# A nanobody against a RelE/StbE family toxin

The nanobody covered a mixed surface on its target, a bacterial RelE/StbE family addiction module toxin. Helices from near either end of the toxin's chain, together with the neighbouring strands, presented hydrophobic patches among acidic side chains.

Target sequence: MQTVIETPAYLISAKEEGITPEELFNIVSFIAANPDAGDLMQGTGGARKVRFPTKHKGKSGGYRVITFFGGQNIPVFLLDIYSKSSQGNLTKSEKNELKKILTALLDEYRKEK

Starting nanobody: EVQLVESGGGLVQPGGSLRLSCAASGFIFSMYTMSWVRQAPGKGLEWVATIGTRKGLTDYVDSVKGRFTISRDNAKKSLYLQMNSLRAEDTAVYYCARGSMFVYVFDYRGQGTLVTVSS

The two are predicted to dock like this:
């Protein structure tokens, strides 16, 4: 199992989507056991999109969780969560912004060593 | 380069209203949570309000609930604070702040706009 960090951005998005404490626990547990789950998002510097089903009525397609697995010695970061109805695919500029974010994250984490 | 420019401050009487604006550039505005923070003379920074990204979920410090409304316009890359029923204790420099993706802190803020509430 790998350490999972729920970033502030992820937690705010989860609140906006009405994610329950049970769902938050299930997401963390799954990602901790499967840190490389999901589809690699080209142009982001290593972000992945993981799909989770929902039992909530009216939320077809479930949730997408954006993760970053930078290596086995680094925590897996949860960056964002949204329903399909809340967000479409990221644009090229949004992917590039995410790449800048992930580069800064790695730099900051390495300075703490 | 990230820039945040606040405007709309001024002198207003108690009970009055004021609307602050913040123009953002240098980043994908819609991807970040945004906040207003304020600093009263001789005091530290106080968080005032935060607005989320997609659904615009808002949260406020208790002292401004029901009086202030935070909003955003992602197309105009702008953040707003509508301040109603102003009180003397609301006197402060107000800053527009971008939320950090990594910790519960702000990674950028503007130069601020002064709000003075006085008789």

All structures and changes in binding described here came from computation, not experiment. Residues are numbered sequentially along each chain, without an antibody numbering scheme. Each round altered the working design, the best one found so far, within its three binding loops, CDR1 to CDR3.

## CDR3 and the target's helices

Round 1 made V103→Y in CDR3, where the valine only grazed target P8. The variant outperformed the starting nanobody in silico and became the working design. The tyrosine lightly touched target P8, L105 and E108, while binder F102 gained contact with target L79 and L102, and binder M101 left target A9. The benefit may have come from seating the neighbouring phenylalanine better.

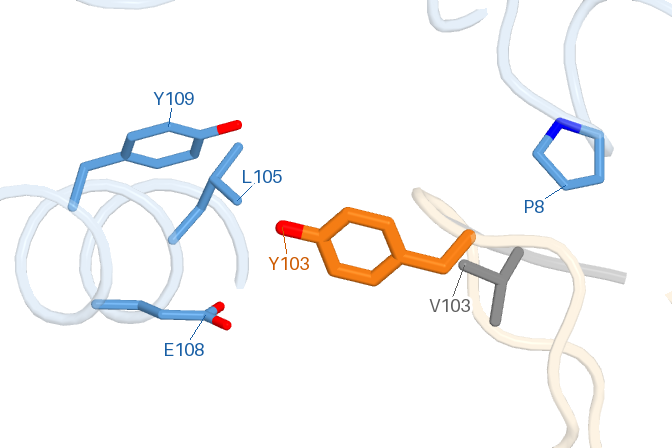
V103→Y near target P8, L105 and E108, with the old side chain gray, the new one orange and target residues blue. Here and below, any dashes link polar atoms that lie close in one sampled model; only those that persist from model to model count as bonds in the text.

## CDR1, CDR2 and the acidic patches

Round 2 combined M31→H + T53→K + K55→H + L57→N. In CDR1, M31 lay against target E94, E97 and L98. The other three, in CDR2, surrounded target E16, with K55 also forming a salt bridge to target E17. This set underperformed badly in silico, and no reliable binding position emerged. Losing the salt bridge may have contributed.

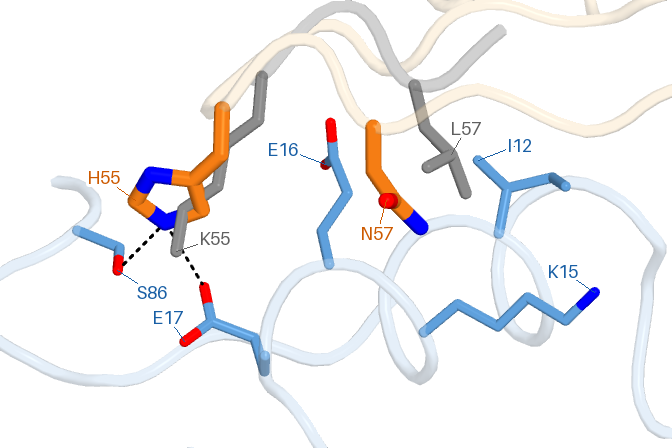
K55→H + L57→N beside target K15, E16 and E17.

Round 3 tried I28→T + T53→I + R54→D + Y103→F. Binder I28 rested on target E97, while T53 and Y103 made only light contacts. Binder R54 paired with target D80, hydrogen-bonded to target S13 and the I81 backbone, and touched target Y82 and Q87. In silico the variant underperformed by a wide margin. Its placement was uncertain, though an aspartate facing target D80 would plausibly be repelled.

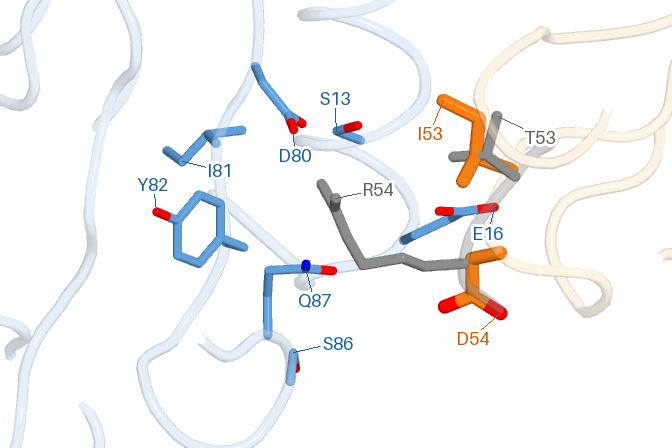
R54→D + T53→I, overlaid on the earlier pose, near target E16, D80 and Y82.

In round 4, I28→H + Y32→N replaced two CDR1 residues that touched target E97, the tyrosine also hydrogen-bonding to it. The pair underperformed heavily in silico and gave no dependable complex. Either substitution could have disturbed the fit around that glutamate.

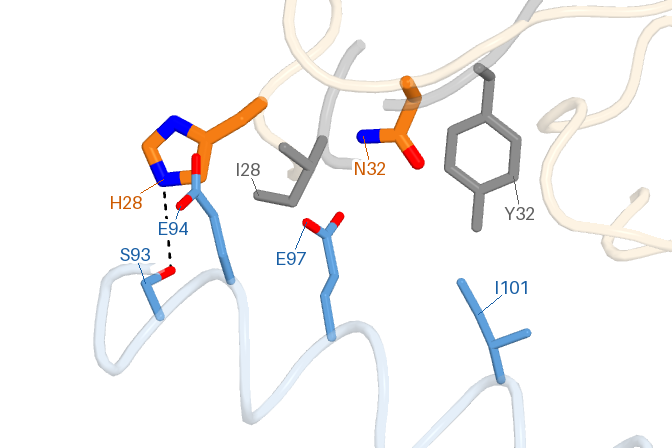
I28→H + Y32→N beside target E94, E97 and I101.

## Around target A9, I101 and D80

Round 5 made M101→L in CDR3, where the methionine touched target I101 and had a backbone hydrogen bond to target T7. Leucine underperformed in silico. It kept target I101, but now lay against target A9 and bonded to that backbone instead. These contacts did not explain the loss.

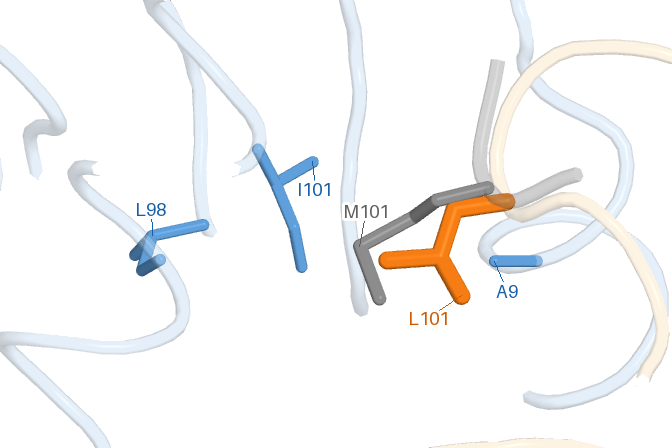
M101→L among target A9, L98 and I101.

Round 6 paired Y32→V + S100→T, changing the tyrosine bonded to target E97 and a CDR3 serine that brushed target P8. The result strongly underperformed in silico, with no trustworthy pose. Valine lacked both the tyrosine's reach and its ring, a possible cause that could not be separated from the threonine's effect.

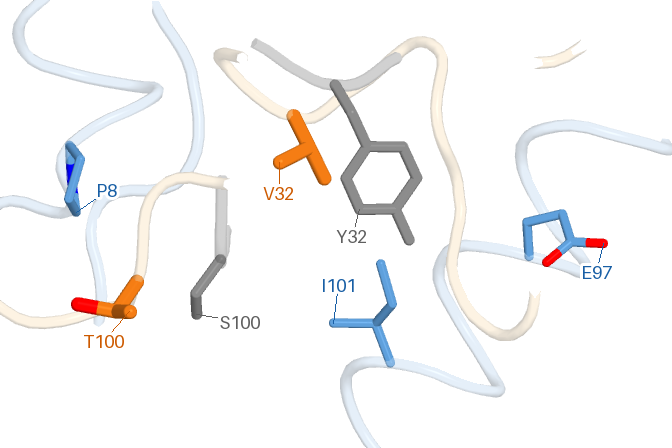
Y32→V + S100→T with target P8, E97 and I101.

Round 7 tested R54→W, replacing the CDR2 arginine and its polar network around target D80. It underperformed the working design in silico. The pose shifted, setting the tryptophan among target residues including A9, L79, L90 and L98. Binder K55 took over the salt bridge to target D80, while binder I28 and M31 left target E97. The large ring apparently favored a more hydrophobic site, at the expense of existing contacts.

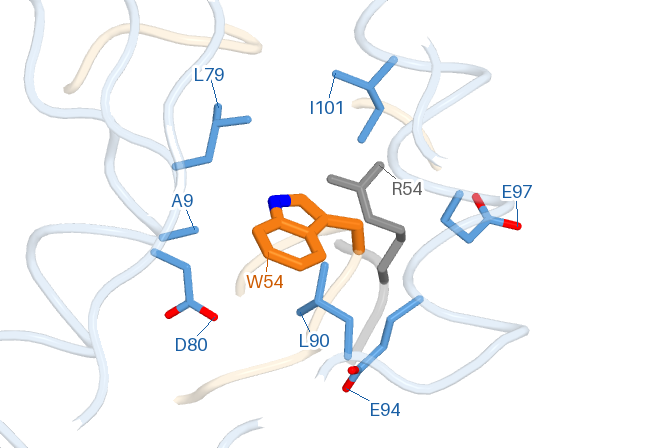
R54→W near target L79, D80 and L90, with the old binder overlaid on the new pose.

Round 8 made Y104→F, removing the hydroxyl from a CDR3 ring that rested on target P8. The two designs performed about equally in silico, and tyrosine was retained. Phenylalanine kept that contact and added target L11, suggesting that the hydroxyl contributed little.

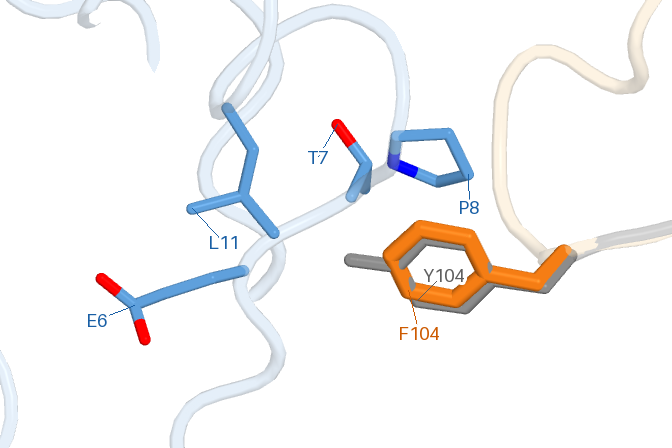
Y104→F beside target P8 and L11.

## The hydrophobic patch and the flanking glutamates

Round 9 introduced T33→D + F102→T. Binder T33 touched target I12, and F102 nestled among target L79, I101, L102 and L105. The variant underperformed severely in silico and could not be placed reliably. A charge beside isoleucine and a small polar residue in a hydrophobic patch were both plausible liabilities.

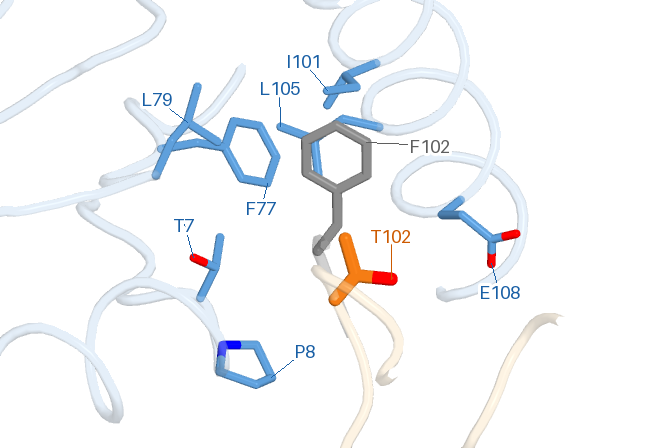
F102→T facing target L79, I101 and L105.

In round 10, M31→K + G56→M changed the methionine lying along target E94, E97 and L98, and a CDR2 glycine whose backbone bonded to target E16. In silico it underperformed by far, leaving the pose unresolved. Lysine might seem suited to the glutamates, but it sacrificed hydrophobic character, and replacing glycine may have strained the loop.

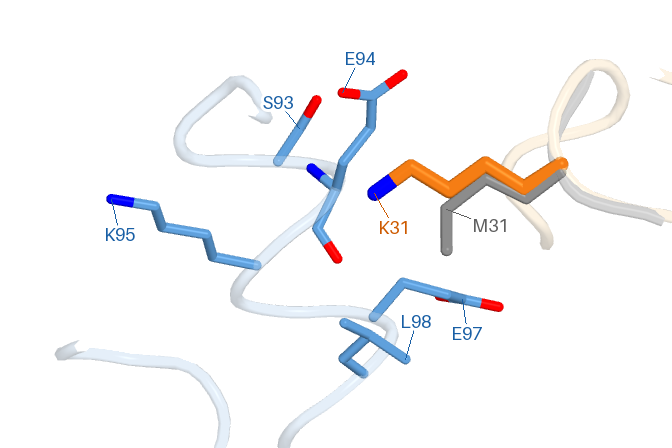
M31→K, overlaid on the earlier pose, near target E94, E97 and L98.

Round 11 tried Y32→S + K55→H, at the hydrogen bond to target E97 and the salt bridge to target E17, respectively. This variant greatly underperformed in silico. No convincing complex formed, perhaps because polar contacts with both helices were disrupted together.

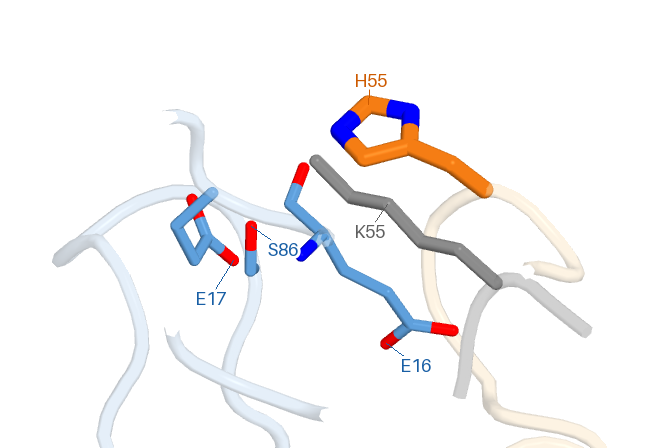
K55→H beside target E16 and E17.

Round 12 spanned all three loops with M31→G + R54→M + F102→Y + Y104→M. The old residues' partners included target L98, D80, L105 and P8, respectively. The combination underperformed sharply in silico and had no well-defined pose. With charge and packing altered at once, no single cause could be assigned.

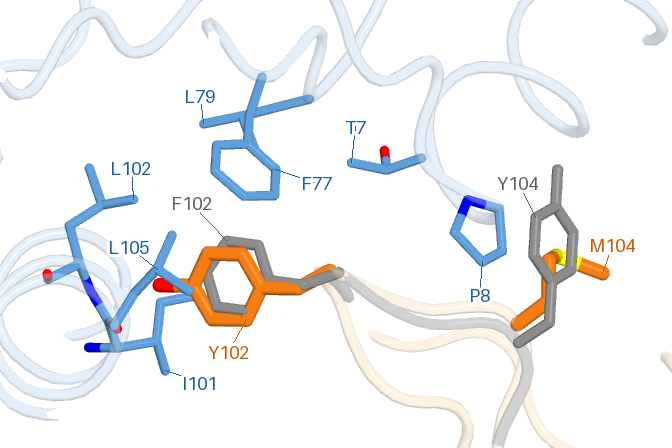
F102→Y + Y104→M, overlaid on the earlier pose, near target P8, L79 and L105.

Round 13 made K55→F + Y104→I, replacing the lysine paired with target E17 and the ring against target P8. It underperformed markedly in silico, and its position remained uncertain. Phenylalanine could not complement the glutamate's charge, and isoleucine may have fitted the proline less well than a flat ring.

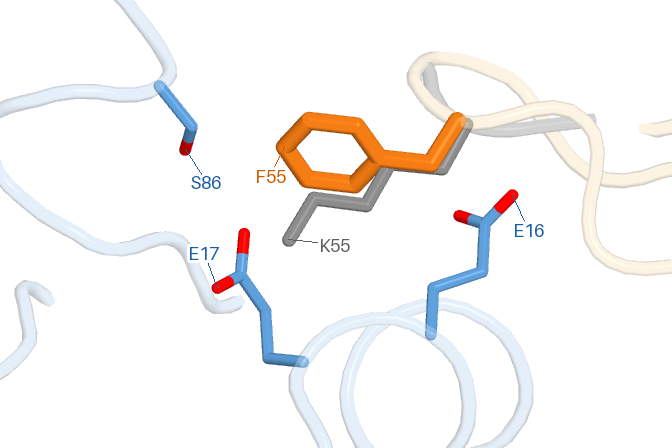
K55→F near target E16, E17 and S86.

Round 14 combined M31→V + L57→K. Binder M31 touched target E94, E97 and L98, while L57 lay over target K15 and E16, with a backbone hydrogen bond to the latter. The variant underperformed in silico. No reliable pose showed why, although valine's shorter reach or repulsion from target K15 could have mattered.

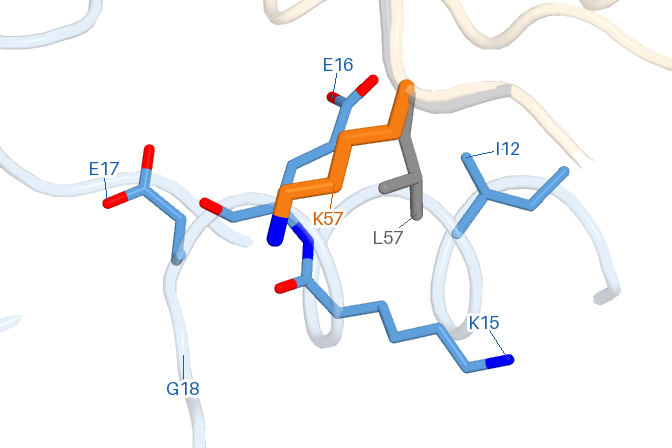
L57→K, overlaid on the earlier pose, beside target K15 and E16.

## The target's D80 strand and neighbouring helices

Round 15 introduced S30→N + R54→H. Binder S30, in CDR1, had no consistent partner, whereas R54 held the salt bridge to target D80. The pair outperformed the working design by a wide margin in silico and replaced it.

Binder N30 hydrogen-bonded to target S85. Binder H54 hydrogen-bonded to target D80, touched target Y82 and made a backbone hydrogen bond with target E16. The pose shifted too: binder V2 and F27 replaced I28 and M31 against target E97, and I28 reached target L90. This new seating may explain the gain, but neither substitution could be credited alone.

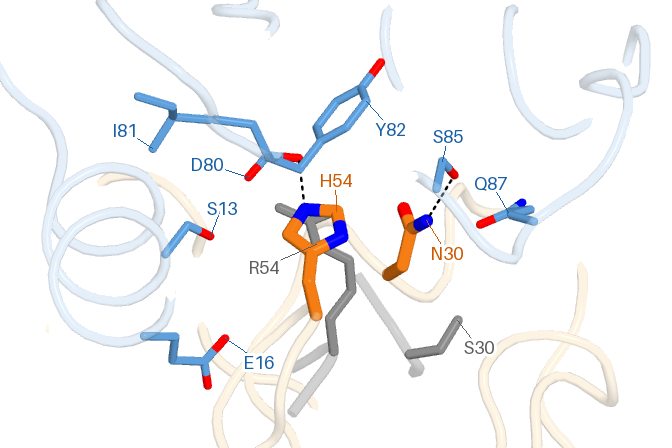
S30→N + R54→H with target E16, D80, Y82 and S85.

Round 16 made T53→P + M101→L. Binder T53 now hydrogen-bonded to target S13 and E16, while M101 touched target A9 and L79 and bonded to the A9 backbone. The variant outperformed in silico, so both substitutions were carried forward. Proline only skimmed target I12, S13 and E16, leucine kept the A9 contacts, and binder K55 gained contacts with target E17 and S83. Leucine alone had underperformed in round 5, so either the shifted pose suited it better or proline compensated, perhaps by stiffening CDR2.

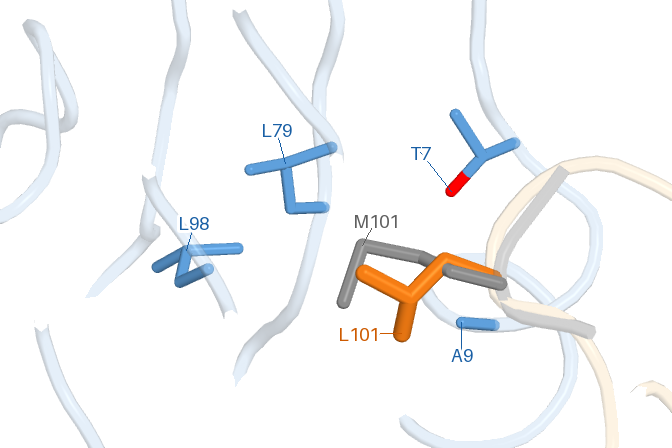
M101→L near target T7, A9 and L79.

Round 17 tried Y32→F + G52→T + H54→R + V105→N. Binder Y32 by then only grazed target E97 and I101, and G52 brushed target E16. Binder H54 engaged target E16, D80 and Y82, while V105 in CDR3 had no regular contact. Outperforming in silico, this set became the working design.

Binder F32 settled against target I101, and T52 touched target I12 while hydrogen-bonding to target E16, roles suited to threonine's methyl and hydroxyl. Binder R54 restored the salt bridge to target D80, M31 gained target L79 and D80, and N105 found no steady partner. Several of these contacts may have shared in the improvement.

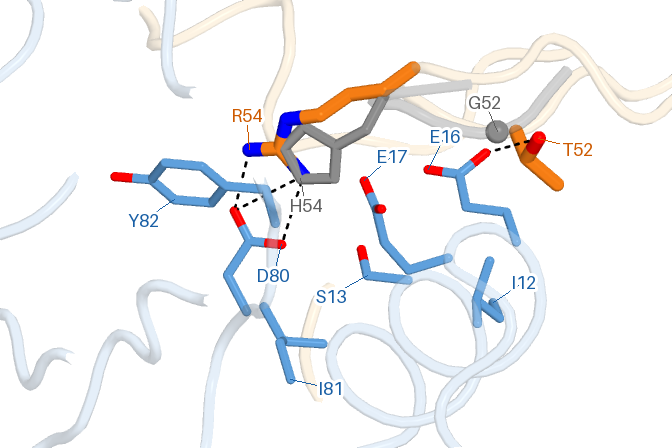
G52→T + H54→R beside target I12, E16, D80 and Y82.

Round 18 combined G26→K + M31→Y + T52→K + F102→N. Binder G26, in CDR1, skimmed target S93, E94 and E97, M31 and T52 held the contacts just described, and F102 lay among target T7, L79, I101 and L105. In silico the variant underperformed drastically, without a credible pose. Crowding from larger side chains and loss of the phenylalanine's packing were both possible causes.

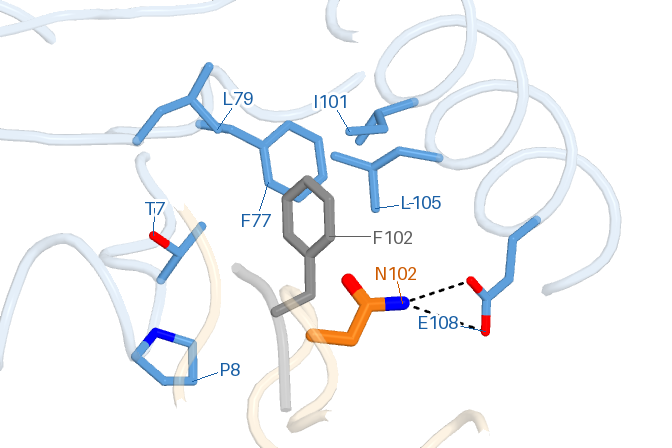
F102→N facing target T7, L79, I101 and L105.

Round 19 made M31→R + R54→V, where the methionine touched target L79 and D80 and the arginine paired with that same aspartate. It underperformed the working design by a large margin in silico. The nanobody adopted a different pose, with R31 against target I101 and V54 against target E94. Both positions had left the strand, suggesting that the old pair helped hold the binder there.

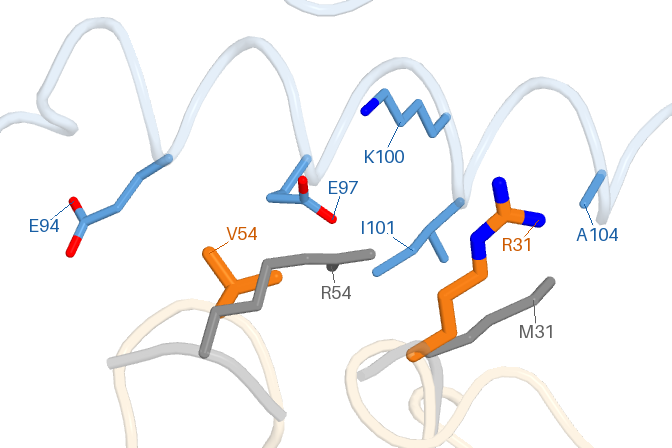
M31→R + R54→V near target E94 and I101, with the old binder overlaid on the new pose.

## The whole interface

The best design came from round 17 and far outperformed the start in silico. It carried S30→N + Y32→F + G52→T + T53→P + M101→L + V103→Y + V105→N, with position 54 restored to arginine.

Final nanobody: EVQLVESGGGLVQPGGSLRLSCAASGFIFNMFTMSWVRQAPGKGLEWVATITPRKGLTDYVDSVKGRFTISRDNAKKSLYLQMNSLRAEDTAVYYCARGSLFYYNFDYRGQGTLVTVSS

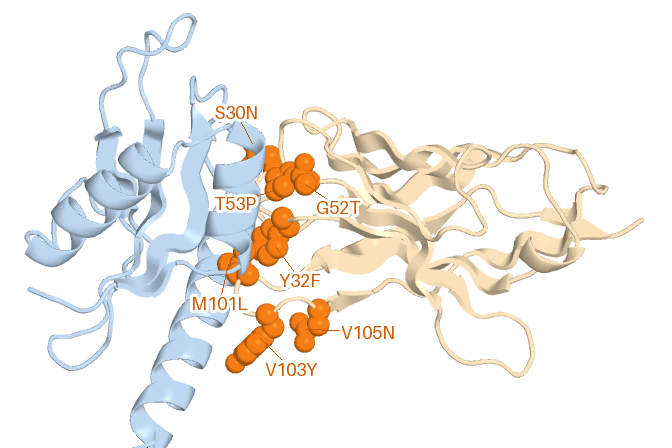
The final complex, with the target pale blue, the binder pale orange and side chains that differ from the start as orange spheres.

The predictions favored a hydrophobic CDR3, with F102 against target L79, I101 and L105, an aromatic ring at position 104 over target P8, and the backbone at 101 bonded to target A9. Tyrosine at binder position 103 was the only substitution predicted to help when tested alone.

In CDR2 they favored polar partners for the target's acids: arginine or histidine at 54 for target D80, with threonine at 52 and the loop backbone engaging target E16, and binder K55, G56 and L57 left intact. In CDR1 they favored methionine at 31 and an aromatic residue at 32. Binder K77 and R98 added modelled salt bridges to target E94 and E97, respectively.

The predictions disfavored acidic or hydrophobic residues at binder position 54, more polar replacements for F102, small residues at 32 and loss of the charge at 55. Apart from tryptophan at 54, those warnings came from combined substitutions, so they were less certain for any single position.